The target is a low-complexity protein from unclassified Lentisphaerota: MPEMKQSKMFHFLRDGKIEDFNRELQRGTAVDLENADLRGVDLRGCNLKGVSLKGAYMSYTDLRGLDLRFSNLEGASIKSAKISGAYFPENIMPEEILMSVTQGTRMRTVKHHVYEEKGKEQ

The starting binder is a nanobody (VHH): QVQLVESGGGSVQAGGSLRLSCAASGRTSSIAAEAWFRQAPGKERENVAVILLRSGKSYYAESVKGRFTISRDNAKNTVYLQMNSLKPEDTAVYYCAALVRPPSGTSPYKVDLYWGQGTQVTVSS

Predicted complex (target, then binder):
Amino acid sequence: MPEMKQSKMFHFLRDGKIEDFNRELQRGTAVDLENADLRGVDLRGCNLKGVSLKGAYMSYTDLRGLDLRFSNLEGASIKSAKISGAYFPENIMPEEILMSVTQGTRMRTVKHHVYEEKGKEQ
Amino acid sequence: QVQLVESGGGSVQAGGSLRLSCAASGRTSSIAAEAWFRQAPGKERENVAVILLRSGKSYYAESVKGRFTISRDNAKNTVYLQMNSLKPEDTAVYYCAALVRPPSGTSPYKVDLYWGQGTQVTVSS
Repeated sequence: MPEMKQSKMFHFLRDGKIEDFNRELQRGTAVDLENADLRGVDLRGCNLKGVSLKGAYMSYTDLRGLDLRFSNLEGASIKSAKISGAYFPENIMPEEILMSVTQGTRMRTVKHHVYEEKGKEQ
Repeated sequence: QVQLVESGGGSVQAGGSLRLSCAASGRTSSIAAEAWFRQAPGKERENVAVILLRSGKSYYAESVKGRFTISRDNAKNTVYLQMNSLKPEDTAVYYCAALVRPPSGTSPYKVDLYWGQGTQVTVSS
């Protein structure tokens, strides 16, 4: 169930106030976006380093160019999100990204390595 | 920097078969997964099938399971969609998509999603 969080940090994102979000994050304000309702939000320019998006609902969200390498995306969904040029964490395999963007499945992380079909690691 | 070109669309009677091809060019070594989508007029684009390049695993939408087969010729950088037992409901523009993830090492884990131009499939009753 998507959560409409009560925090100012969440509402900055919902209201498109990305610069305010970034400023408050830099000041050390706590951020709770787990399971958050971010559907349709334009997140371009947002600093999400170290911010958990676990289980977040990001259908139709604009993620283009965003650096998500240091965010927790376990269980997040991105159906029909704009993802061109985004950086995704190494622990989310390409198939999880493709399935989530196309069908809205919840992305799963892998623990510690990249798989190949024949067991050879890259 | 990946270009995708679909071919093989056309008109066919219900119960017939078609084979779609999607040839990839450019930086094809960075393709991690390929998929077929379709869009009928006035409807949302929907996924039809996915193939994962490294494992060879495939996934199908329920509406086409058992009738459609996705496959890939790695030497030709071409993905196929074999469509059998076609129904009028399969009428749509079919699009190929490729998820690009640069190789590990010096490149960041930046993803890009590329689309072909589409090929029309028309199934008449």

The site pairs a target loop, around G85 to E90, with a helix that presents nonpolar P94, I97 and L98. The nanobody's CDR3 pairs its backbone with the loop, while CDR1, CDR2, the framework and L99 of CDR3 meet the helix. Numbering is sequential along each chain, not an antibody scheme.

Every structure and binding effect here is computed by a model rather than measured. Each candidate makes swaps in the parent sequence, the best nanobody so far.

What happens with A32V in CDR1 and L53Y in CDR2?

Result: The pair is predicted to impair binding. Binder A32 rests against target P94, while binder L53 has no lasting contact. The candidate cannot be placed reliably, so crowding at P94 is only a possibility.

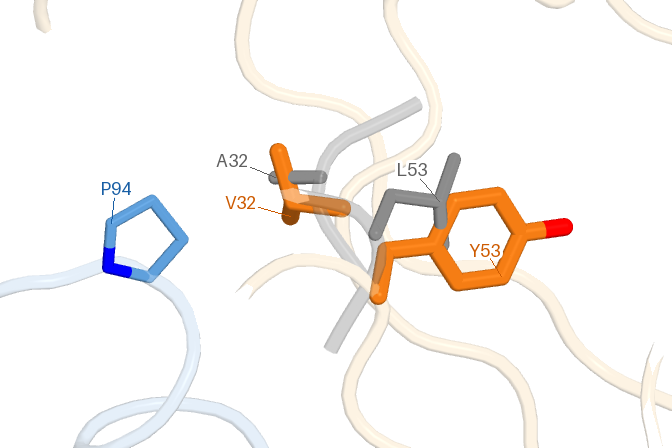
A32V and L53Y with target P94; old side chains are gray, new ones orange and target residues blue. Here and below, any dashes link polar atoms that lie close in one sampled model; the discussion ignores those that don't recur across predictions.

How do R101K and P108R, both in CDR3, fare?

Result: They are predicted to improve binding, and both enter the parent sequence. Binder position 101 trades a hydrogen bond to the target's I92 backbone for packing against P94 and I97. Position 108 leaves target Y87 and forms salt bridges with E90 and E117. Elsewhere, binder A33 reaches target L98, and binder N47 engages target T102 and Q103. Charge pairing plausibly helps, though neither swap is tested alone.

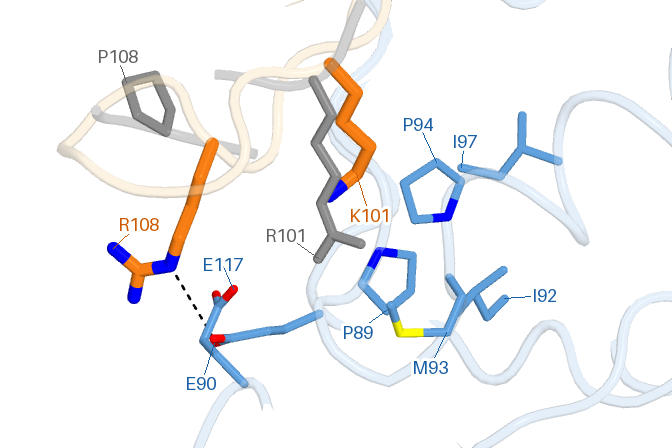
R101K and P108R with target E90, I92, P94, I97 and E117.

What does Y109N do in CDR3?

Result: It is predicted to impair binding. The tyrosine lies against target R69, Y87 and E90 and pairs its backbone with F88. The smaller asparagine keeps only a hydrogen bond to E90. Binder R108 and L113 also lose their links to target E90 and S84, suggesting a loosened CDR3.

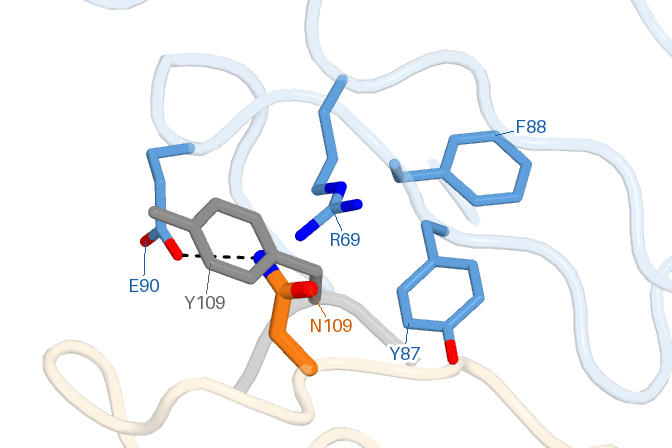
Y109N with target R69, Y87, F88 and E90, the old binder overlaid on the new pose.

What if Y59R in CDR2 joins Y109F and V111K in CDR3?

Result: This candidate is predicted to impair binding. Binder R59 still touches target M99, but binder F109 loses the hydrogen bond to target E90. Binder K111 keeps the backbone pairing while leaving target I83 for P94 and I97. The nanobody shifts, and its V50 loses target M99. A charge among nonpolar residues may be costly, but the swaps' effects cannot be separated.

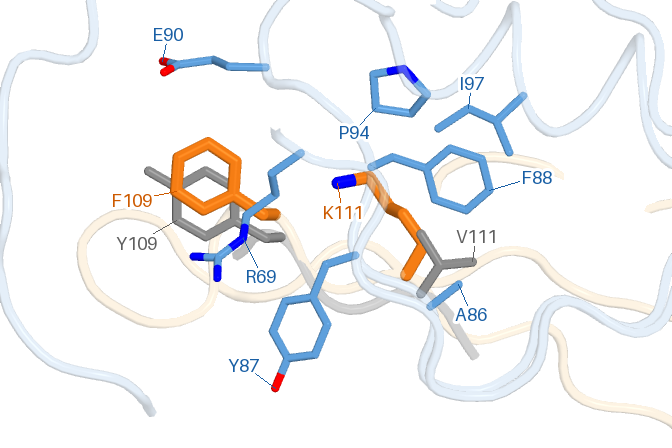
V111K and Y109F with target R69, F88, E90, P94 and I97.

How does A32N in CDR1 compare?

Result: The swap is predicted to impair binding. Asparagine touches target P94 as alanine does, but binder L99 loses contact with target I97, so the cost may be indirect.

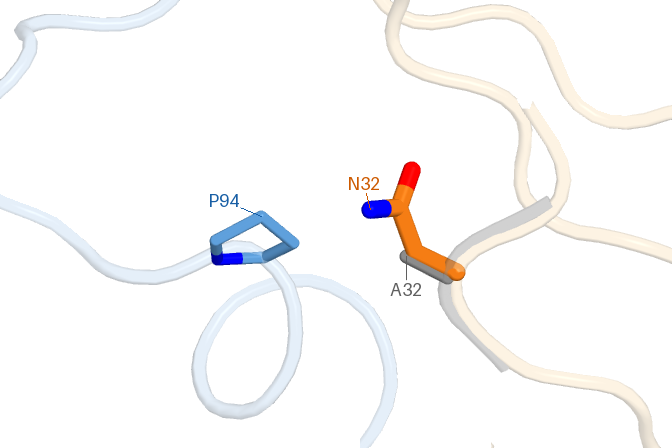
A32N beside target P94.

What follows from Y59F in CDR2 with P103V and Y109R in CDR3?

Result: Together they are predicted to impair binding greatly. In the parent sequence, Y59 meets target M99, Y109 fits along the target loop, and P103 has no stable partner. Arginine might be repelled by target R69, but the model finds no dependable arrangement in which to check this.

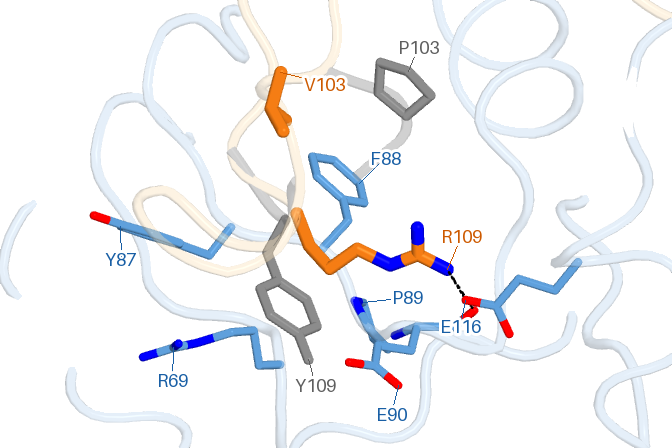
Y109R and P103V with target R69, Y87, F88 and E90.

What about A33W, Y59W and D112Q, one in each CDR?

Result: These swaps are predicted to impair binding severely, leaving the pose uncertain. Binder A33 and Y59 normally touch target L98 and M99, and binder D112 hydrogen-bonds to the target's G85 backbone. The tryptophans may be too bulky beside the helix, although D112Q could also contribute.

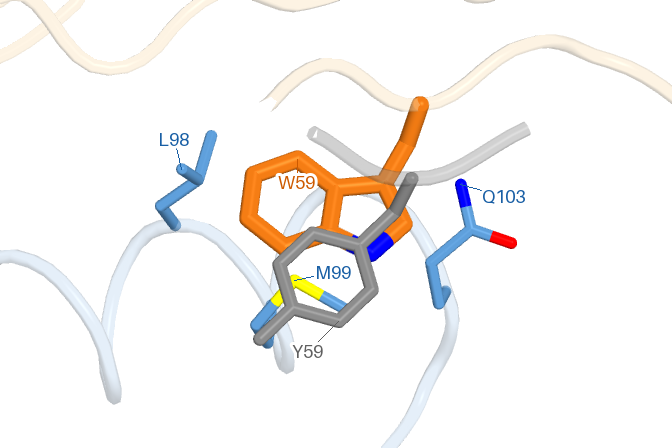
Y59W with target L98, M99 and Q103.

How does the interface respond to L99G in CDR3?

Result: This single swap is predicted to impair binding sharply. The leucine nestles against target P94, I97 and L98. Glycine has no side chain to cover that hydrophobic patch, and no trustworthy complex emerges, which suggests that the leucine is an anchor.

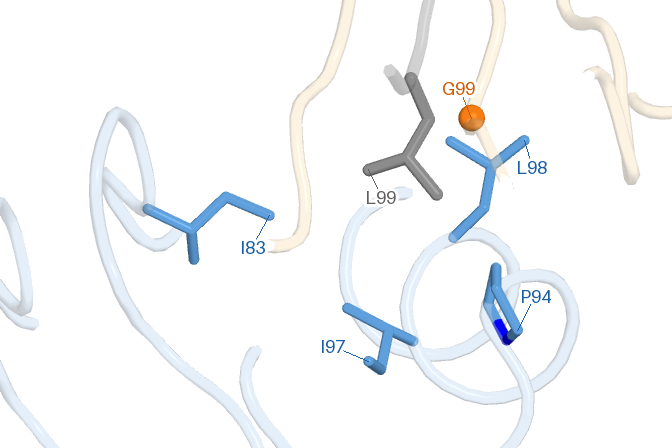
L99G with target I83, P94, I97 and L98.

What happens when A32N in CDR1 comes with P103T and Y109N in CDR3?

Result: The combination is predicted to improve binding, and all three swaps join the parent sequence. Binder N32 stays on target P94, and binder T103, like the proline, makes no consistent contact. Binder N109 gives up target R69 and Y87, but this time keeps the F88 backbone pairing as well as its E90 contacts. Binder K101 gains packing on target F88 and hydrogen bonds to the P89 and I92 backbones.

A32N and Y109N are each unfavorable alone, so context matters. Replacing the rigid proline may let CDR3 settle differently, but P103T is not tested by itself.

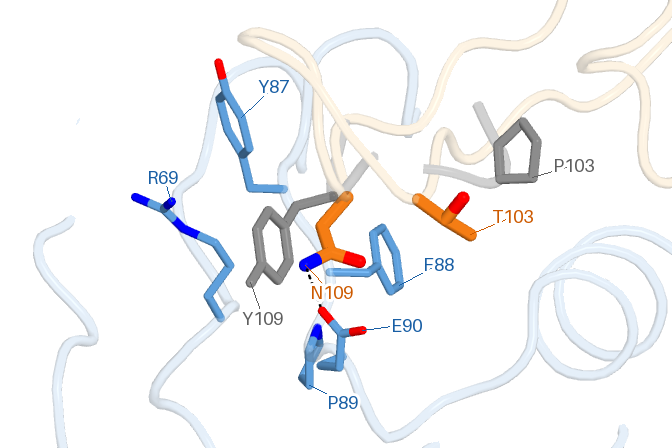
Y109N and P103T with target R69, Y87, F88, P89 and E90.

Where do A33I, Y59I and L99Y, spread across the CDRs, lead?

Result: They are predicted to impair binding heavily, with no credible placement. The original residues all face the target helix, between P94 and M99. Larger side chains at binder positions 33 and 99 may crowd it, but no single swap can be blamed.

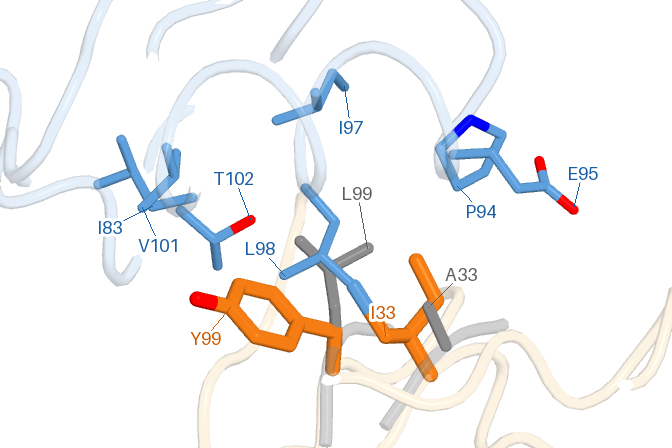
L99Y and A33I with target P94, I97, L98 and T102.

What do K101Y and V111L do in CDR3?

Result: The two are predicted to impair binding. Binder Y101 retains the lysine's packing but loses its hydrogen bonds to the target's P89 and I92 backbones. Binder L111 adds contact with target I97, while binder L99 loses it. Binder L52 and N109 also stop packing against target M99 and E90, respectively.

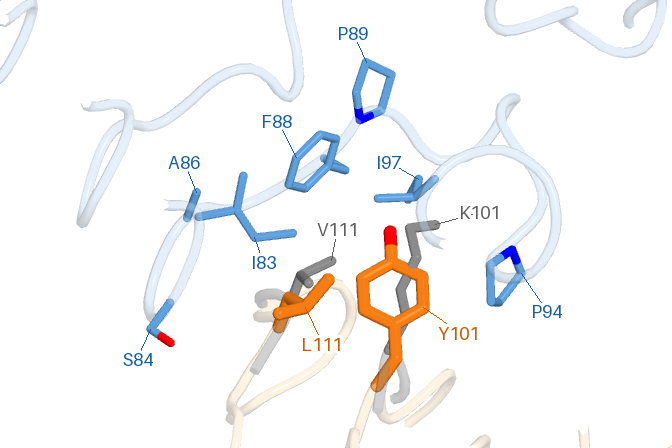
V111L and K101Y with target I83, F88, P89, P94 and I97.

And V111L by itself?

Result: It is predicted to impair binding greatly. Leucine keeps valine's contacts and reaches target I97, but binder L99 again loses I97, and binder D112 loses its bond to target G85. The longer side chain may displace its neighbors. Why K101Y softens the penalty is unclear.

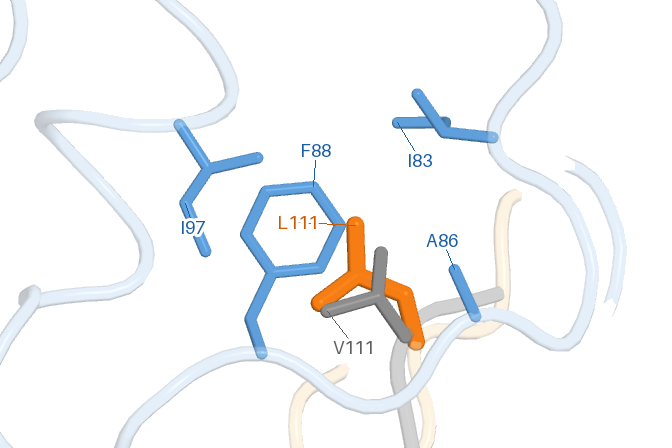
V111L with target I83, A86, F88 and I97.

How does S55H in CDR2 fare with R108V and N109H in CDR3?

Result: This set is predicted to impair binding by a wide margin. Binder position 55 loses target E121, and binder V108 merely grazes target Y87, forfeiting the E90 salt bridge. Binder H109 gains target R69 and keeps the F88 pairing, but no longer hydrogen-bonds to E90. Weaker attraction to E90 is a plausible cause, alongside lost helix contacts from binder V50 and L52.

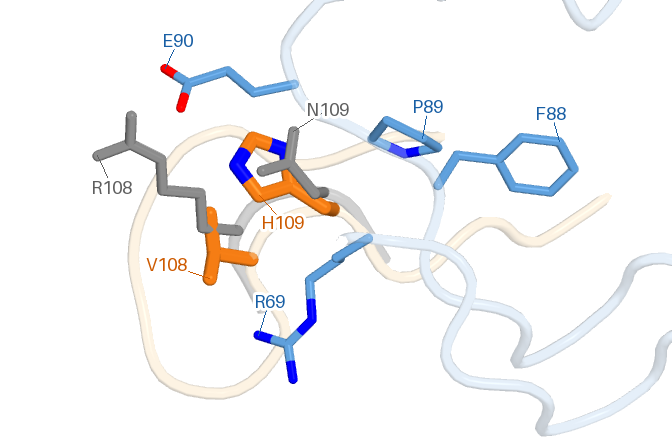
N109H and R108V with target R69, F88, P89 and E90.

What comes of K110W in CDR3?

Result: The swap is predicted to impair binding severely, and the pose becomes unreliable. The lysine lies against target G85 and Y87, between binder residues that pair with the target backbone. A rigid, bulky ring may disrupt that pairing.

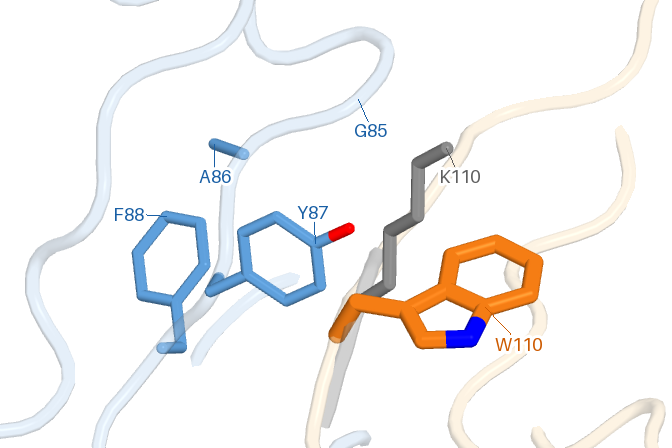
K110W with target G85, A86, Y87 and F88.

What is the effect of V50I in CDR2?

Result: Predicted binding is essentially unchanged, and the parent sequence keeps valine. Isoleucine still meets target L98 and T102 while losing M99, a contact that appears dispensable here.

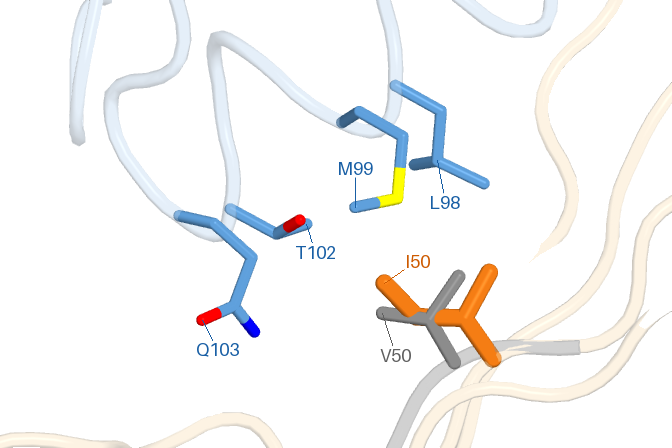
V50I with target L98, M99, T102 and Q103.

How about A33G in CDR1?

Result: It is predicted to improve binding greatly and enters the parent sequence. Alanine presses on target L98, whereas glycine only brushes it, so this contact does not explain the gain. Removing the methyl group may give the helix room or let CDR1 relax.

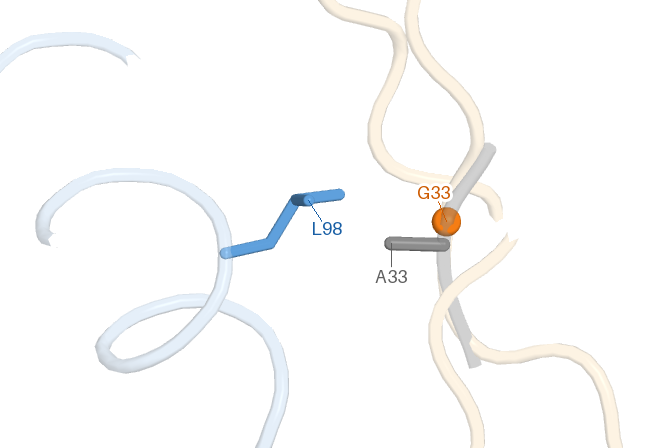
A33G beside target L98.

The best design carries A32N, A33G, R101K, P103T, P108R and Y109N, and is predicted to bind far better than the start, with a confidently modelled interface: QVQLVESGGGSVQAGGSLRLSCAASGRTSSINGEAWFRQAPGKERENVAVILLRSGKSYYAESVKGRFTISRDNAKNTVYLQMNSLKPEDTAVYYCAALVKPTSGTSRNKVDLYWGQGTQVTVSS

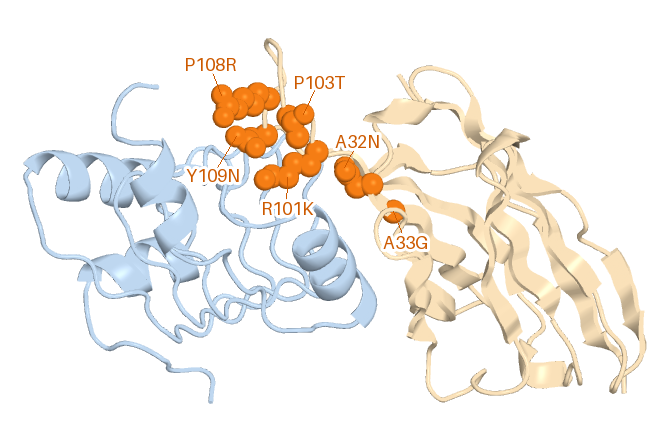
The whole complex, with the target pale blue, the binder pale orange and side chains that differ from the start as orange spheres.

Along the target loop, the predictions favor a CDR3 whose positions 109 and 111 pair with the backbone of target F88, G85 and A86. They favor compact valine at binder 111, flexible lysine at 110, and arginine at 108 opposite target E90. Lysine at binder 101 both packs and donates hydrogen bonds, while asparagine at 109 is favored only with its companion swaps.

Against the target helix, they favor leucine at binder 99 and glycine at 33, supported by valine or isoleucine at 50 and the retained Y59. They disfavor removing the side chain at binder 99 or enlarging those at 110 and 111. Less certainly, since these swaps come in combinations, they also disfavor bulk at 33 and positive charge at 109 or 111.